# Mutating a minibinder against a VOC domain protein

The target was a VOC domain-containing protein from a Clostridiales bacterium. Its binding site consisted mostly of β-strands and neighbouring loops.

Target sequence: MSGQLHHMAVNSQNFEETVVFFQTLFQMEIARTRGDAPHRMLWFREGIQVNEVTEVLPGGSRYDHIGIGVANREQVMEKALAMGCKPVPGKEAHWLSTPDGYVLELMAE

Starting 90-residue minibinder: GPERIERMLREGRFTKEDLLREAESIVLRDMDDFDRAYNALSRYYKKTNPKAYEAIWKFGQSFGSGGKFDPEEARRALVRLVKRAVAADQ

Co-folded model of the target and the binder:
């Protein structure tokens, strides 16, 4: 069974403006929020996650990570490590950094 | 559910051991229960300890929403969160 795109997470210094932007332009619906300013998180039902950040550092990215739904997370994790992925420091065990530097969150589905 | 940990953190009268013990025994039925416990921790430490607050929001970015909810995984995640907050709260 193939992995499925679950969400894309982005970082925003202008959290409320960004949330209103997606709601207004794309009619996205909020599914969940977490945390308190200035480090809130918000998930749209349509698959966008917005992380509130206080700054985007030089050389940093407005893109944070990709969430991928997988049927057998433990098996996928094992294969990923064998393919050169690494755990992400400070994150839970189901997070990976790919050899090319992308950050992935594996969702159990 | 999260009602006891919410009350502890709202009232602000607890030991580090009390908070950890509560997290170790909590039953979370869905992600809303987890988020209620998370938000109670975040709100308390935002007011009382900037280092613990930093530990909380850095962790919060790593425990995702969506996917199949696993109550035991969520409980273990909450325990890890509390341990980080308590360790940062010197």
């Amino acid at each position: 069974m193939s992995g499925q795109l679950h969400h894309m997470a982005v970082n925003s210094q202008n959290f409320e403006e960004t949330v209103v932007f997606f709601q207004t332009l794309f009619q996205m619906e909020i599914a969940r929020t977490r945390g308190d300013a200035p480090h809130r998180m918000l998930w749209f039902r349509e698959g966008i996650q917005v992380n509130e950040v206080t700054e985007v550092l030089p050389g940093g990215s407005r893109y944070d990570h990709i969430g991928i739904g997988v049927a057998n997370r433990e098996q996928v994790m094992e294969k990923a490590l064998a393919m050169g992925c690494k755990p992400v420091p400070g994150k839970e065990a189901h997070w990976l950094s790919t050899p090319d530097g992308y950050v992935l969150e594996l969702m159990a589905e | 559910g999260p009602e006891r940990i919410e009350r502890m953190l709202r009232e602000g009268r607890f030991t580090k051991e009390d908070l950890l013990r509560e997290a170790e025994s909590i039953v979370l039925r869905d992600m809303d229960d987890f988020d209620r416990a998370y938000n109670a921790l975040s709100r308390y430490y935002k007011k009382t300890n900037p280092k613990a607050y930093e530990a909380i929001w850095k962790f919060g970015q790593s425990f995702g929403s969506g996917g199949k909810f696993d109550p035991e995984e969520a409980r273990r995640a909450l325990v890890r969160l509390v341990k980080r907050a308590v360790a940062a709260d010197q």

All structures and binding effects were predicted from modelled interfaces, not measured.

The binder met the site with helices 3, 4 and 5 and the loop between the last two. Each variant was made from, and compared with, the working design, meaning the best one so far. Mutations always refer to the binder.

## W57Y + Q61S

W57Y + Q61S was expected to leave the complex essentially unchanged. In helix 4, tyrosine packed against target H39 as tryptophan had, but without the hydrogen bond. In the loop, serine gave up glutamine's contact with target M41 and only grazed target R34. Neither mutation was kept.

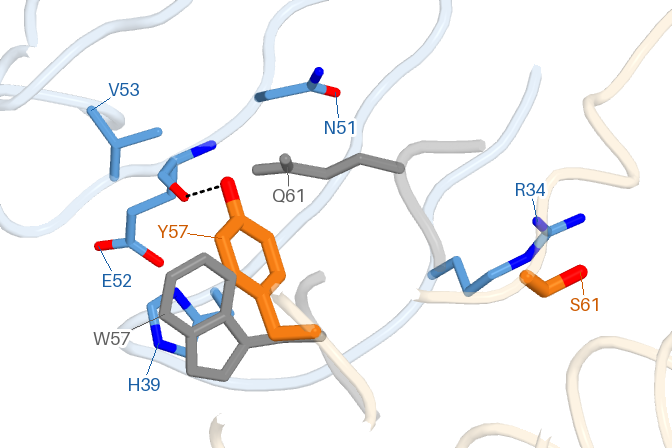
W57Y + Q61S near target R34, H39 and N51, with old side chains gray, new ones orange and target residues blue. In every panel, a dashed line is a polar contact in that particular model; a bond that most other predictions lack is treated as absent in the text.

## A52V + Q61I

Variant A52V + Q61I was predicted to bind as well as the working design. Position 52, in helix 4, had no lasting target contact with either side chain. Isoleucine 61 lay against target E92 instead of M41, apparently an even trade. The pair was set aside.

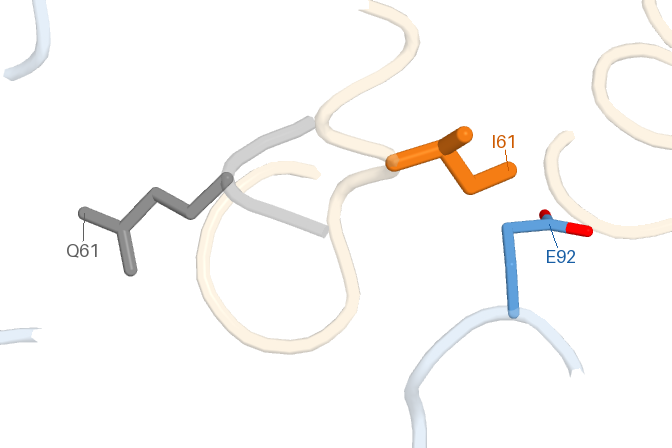
Q61I beside target E92.

## Y53G

In the Y53G variant, the binder's predicted hold was weaker. The helix 4 tyrosine had hydrogen-bonded to the backbone of target D36 and A37 and packed against P38 and H39. Glycine lost all of this and, being flexible, may also have loosened the helix. Tyrosine stayed.

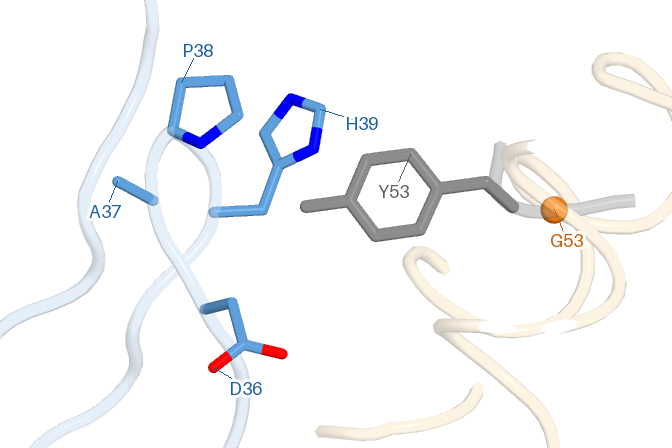
Y53G beside target D36, A37, P38 and H39.

## F59Y

F59Y left the modelled interaction undisturbed. The helix 4 ring still rested on target E92, and its new hydroxyl added a hydrogen bond to it. Such a bond may merely replace one with water, which could explain the lack of gain. Phenylalanine was retained.

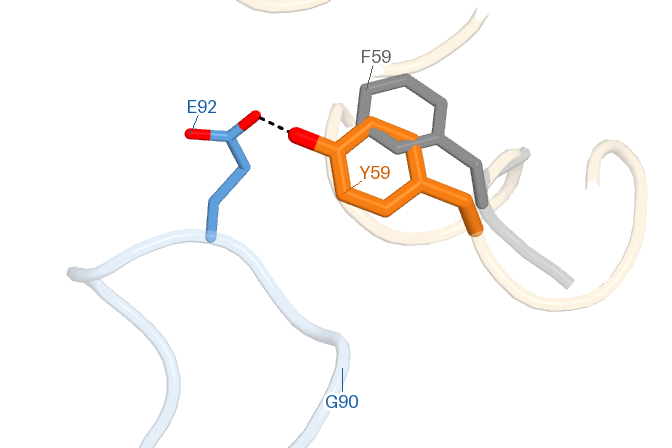
F59Y near target G90 and E92.

## D35W + R43I

The D35W + R43I variant seemed, by prediction, to bind far less strongly, and could not be placed reliably on the target. In helix 3, D35 had formed salt bridges with target R32 and R34, and R43 one with target D36. Losing these charge pairs was a plausible cause, although the two rejected mutations could not be judged separately.

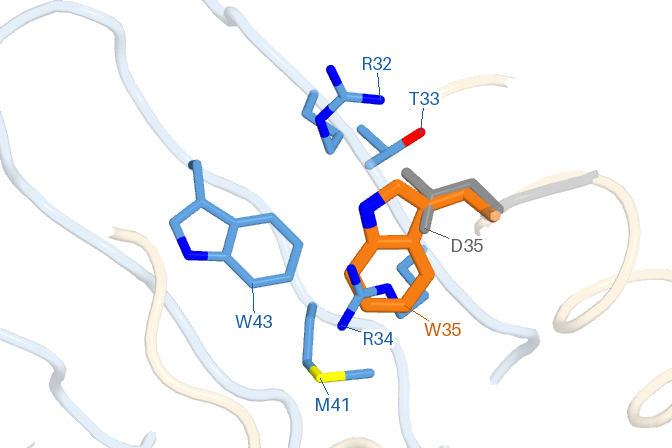
D35W, overlaid on the earlier pose, near target R32, R34 and W43.

## N39A + S42R

N39A + S42R was expected to weaken the complex and was discarded. In helix 3, alanine lost asparagine's hydrogen bond to the backbone of target G35. Arginine replaced serine's hydrogen bond to target D36 with a salt bridge and packing. Binder F34, D35 and Y38 all lost packing contacts, so the larger side chain may have disturbed the helix's fit.

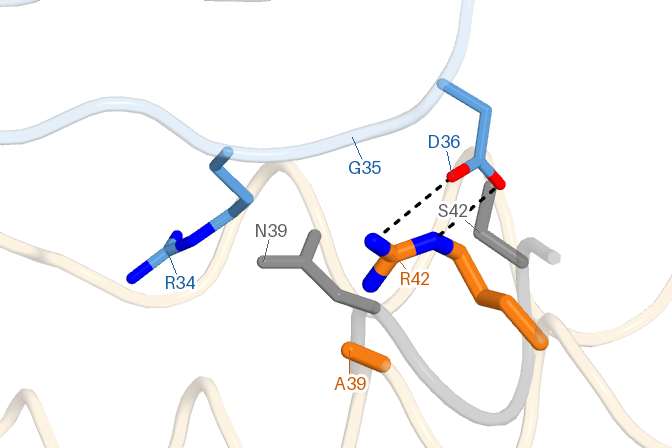
N39A + S42R near target R34, G35 and D36.

## N39R

Variant N39R behaved in the model like the working design and was not adopted. Arginine lost the bond to target G35 and found no stable partner, suggesting that the bond was dispensable. The same three packing contacts vanished as with N39A + S42R, so their loss alone could not explain that earlier decline.

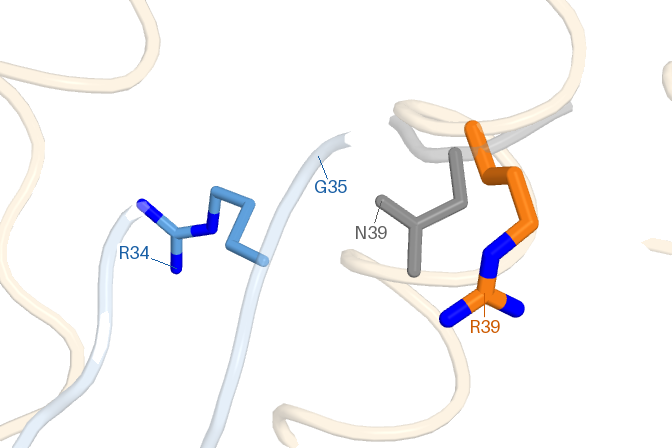
N39R near target R34 and G35.

## Y53W + W57Y + F63Y

In the Y53W + W57Y + F63Y variant, the predicted hold was stronger. Tryptophan 53 traded tyrosine's hydrogen bonds for packing along target D36 through H39, a loop that may suit a broad ring. Tyrosine 57 stayed against target H39. In the binder's loop, Y63 lay on target E92, whereas F63 had made a backbone bond to target R34. No single mutation could be credited, and all three entered the working design.

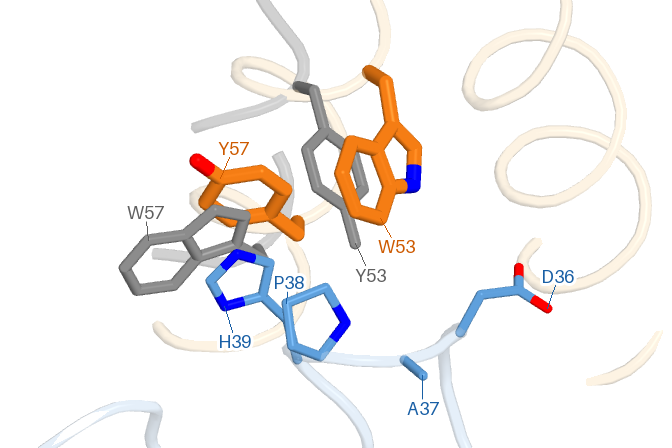
Y53W and W57Y beside target D36, A37, P38 and H39.

## A52V + Q61S

With A52V + Q61S, the modelled interaction was reinforced, and both were carried forward. Valine 52 again made no lasting contact. Serine 61 gave up glutamine's backbone bond to target K91 and lightly brushed several target residues, including M41, Q49 and W95. Binder Y63 recovered the backbone bond to target R34.

Each mutation had appeared earlier in a neutral pair, so the benefit probably depended on their combination or on the newly changed aromatic residues.

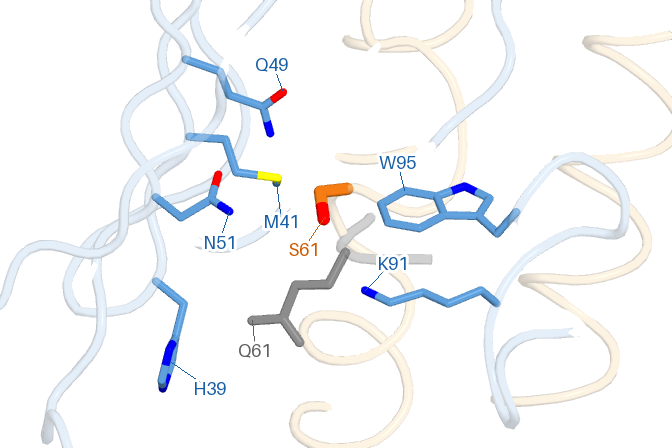
Q61S near target M41, Q49, K91 and W95.

## R43K

The R43K variant was predicted to bind more strongly and became the working design. Arginine had packed against target D36 and formed a salt bridge with it, whereas lysine made a hydrogen bond involving the backbone. Binder Y38 regained its contact with target G35, and binder S42 its bond to target D36. The slimmer side chain perhaps let helix 3 settle better against this loop.

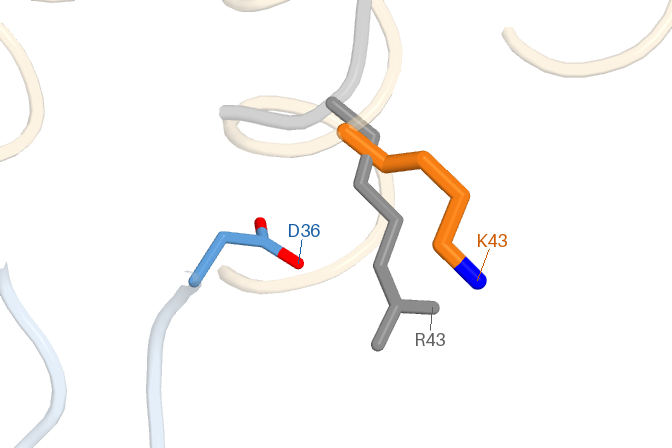
R43K beside target D36.

## G66A + K68R + R80E

G66A + K68R + R80E was expected to weaken the complex greatly and was rejected. In the loop, position 66 still only skimmed the target, and R68 preserved the backbone pairing with target A108. The clearest change was in helix 5, where R80E removed packing and a salt bridge with target E92. Charge reversal was a likely contributor, though the loop mutations could not be excluded.

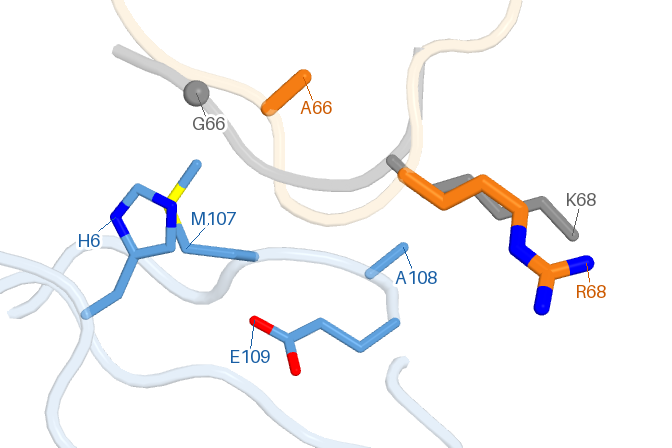
G66A and K68R near target H6, M107, A108 and E109.

## G60Q

Variant G60Q behaved as a severely compromised binder in the prediction. Glutamine kept this loop position's backbone bond to target R34 and added contact with target M41. However, binder Y38 lost M41, and binder S61 lost target W43 and Q49. The side chain probably crowded its neighbours or restricted a backbone shape that glycine allowed. Glycine stayed.

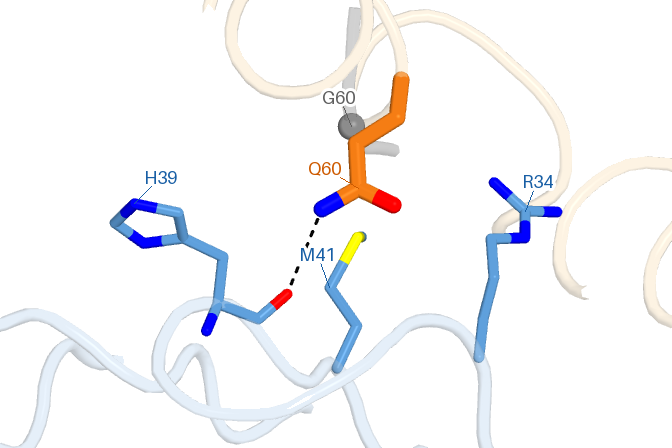
G60Q near target R34, H39 and M41.

## S61Y + S65D

In the S61Y + S65D variant, the predicted hold was far weaker and the binder shifted position. Serine 61 had by then been touching target M41 and W43 and bonding to Q49. Tyrosine kept M41 but otherwise engaged target H39 and K91.

Serine 65 had touched target W43 and M107 and bonded to Q49 and E105, and aspartate lost all four. Bulk at 61, repulsion from target E105, or both could have been responsible. The serines were retained.

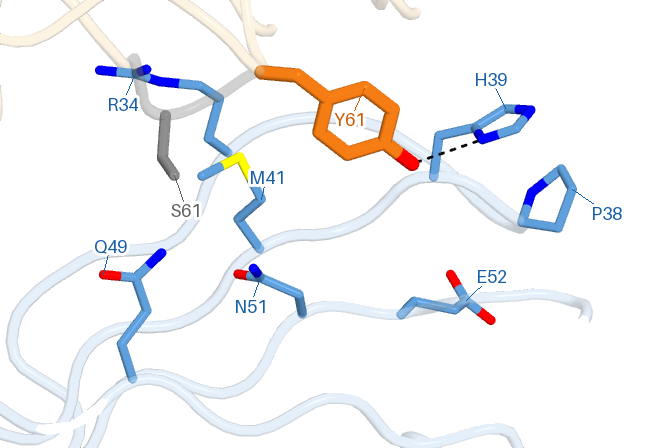
S61Y near target R34, H39, M41 and Q49.

## S62K + K68R + A77T

Due to S62K + K68R + A77T, the modelled interaction was badly undermined, with no trustworthy binding arrangement, and the set was dropped. Loop residue S62 had lain against target K91 and made backbone bonds to target H94 and W95, so lysine may have brought too much bulk and like charge. Binder K68 had paired with the backbone of target A108, while A77 in helix 5 had only grazed target E92. Their separate effects remained unknown.

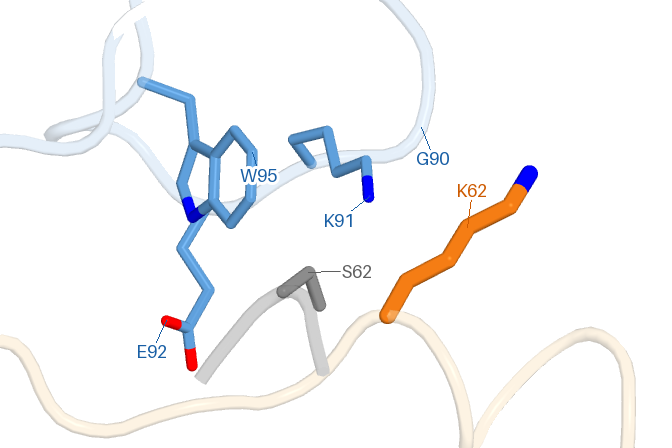
S62K near target G90, K91, E92 and W95.

## Y63L + R84Y

The Y63L + R84Y variant appeared in the model to bind much less strongly and also lacked a dependable placement. Binder Y63 had made a backbone bond to target R34, and R84 in helix 5 had bonded to the backbone of target G90. Leucine could in principle keep a backbone bond, so the ring's support of the loop or the arginine's reach may have mattered. Neither mutation was kept.

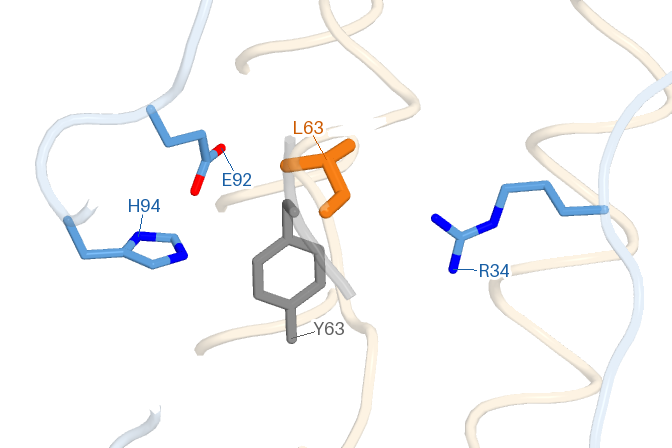
Y63L near target R34, E92 and H94.

## Y57Q

Y57Q was expected to weaken the complex greatly and was discarded. Glutamine still touched target H39, but binder K43 lost target D36, and binder S61 lost target W43 and Q49. A flat, rigid ring probably supported the surrounding interface in a way that a flexible amide could not.

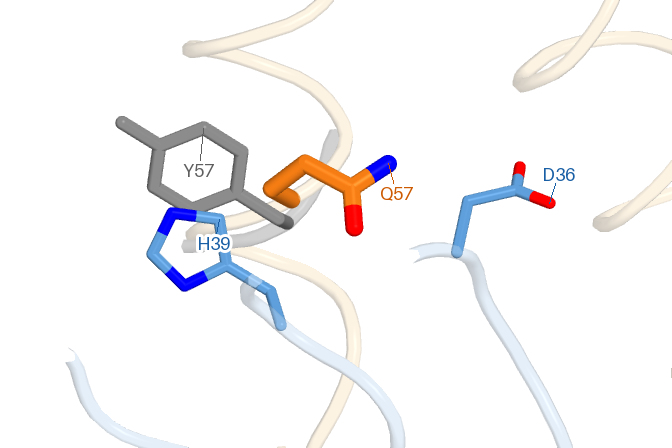
Y57Q near target D36 and H39.

## Y57W

Variant Y57W was predicted to match the working design, which kept its tyrosine. Tryptophan packed against target H39 just as tyrosine had. Together with Y57Q, this suggested that an aromatic ring mattered more than which of the two was used.

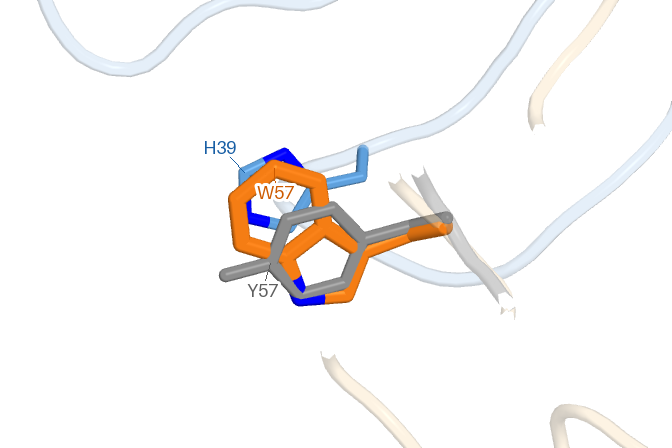
Y57W beside target H39.

## What the predictions favored

The best design carried R43K + A52V + Y53W + W57Y + Q61S + F63Y. It was predicted to bind far better than the starting design, with a confidently modelled interface.

Final sequence: GPERIERMLREGRFTKEDLLREAESIVLRDMDDFDRAYNALSKYYKKTNPKVWEAIYKFGSSYGSGGKFDPEEARRALVRLVKRAVAADQ

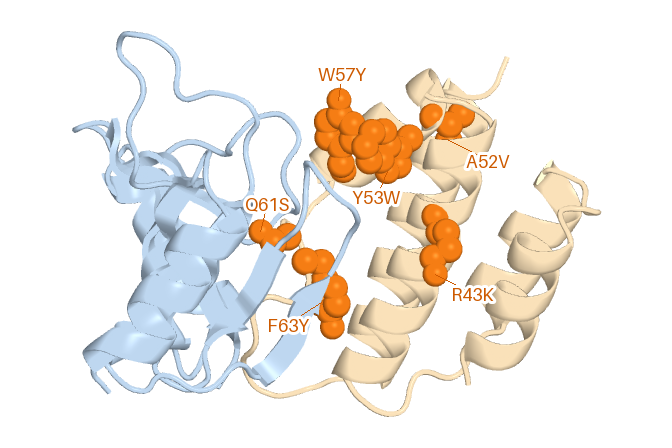
The final complex, with the target pale blue, the binder pale orange and side chains changed from the start as orange spheres.

Against target P38 and H39, the predictions favored aromatic rings at binder positions 53 and 57. In helix 3, they favored lysine over arginine at 43, beside target D36. The best design also kept acidic D35 opposite target R32 and R34, small S42 bonded to target D36, and basic R80 opposite target E92.

The binder's loop bound largely through its backbone and small side chains. The favored arrangement had glycine at 60, serines at 61, 62 and 65, and tyrosine at 63, although only the glycine was tested alone.

The clearest things to avoid were removing the ring at 53 or 57 and adding bulk at 60. Combined mutations also cautioned against crowding the loop serines, breaking the charge pairs at 35 and 80, and placing like charges beside target K91 or E105.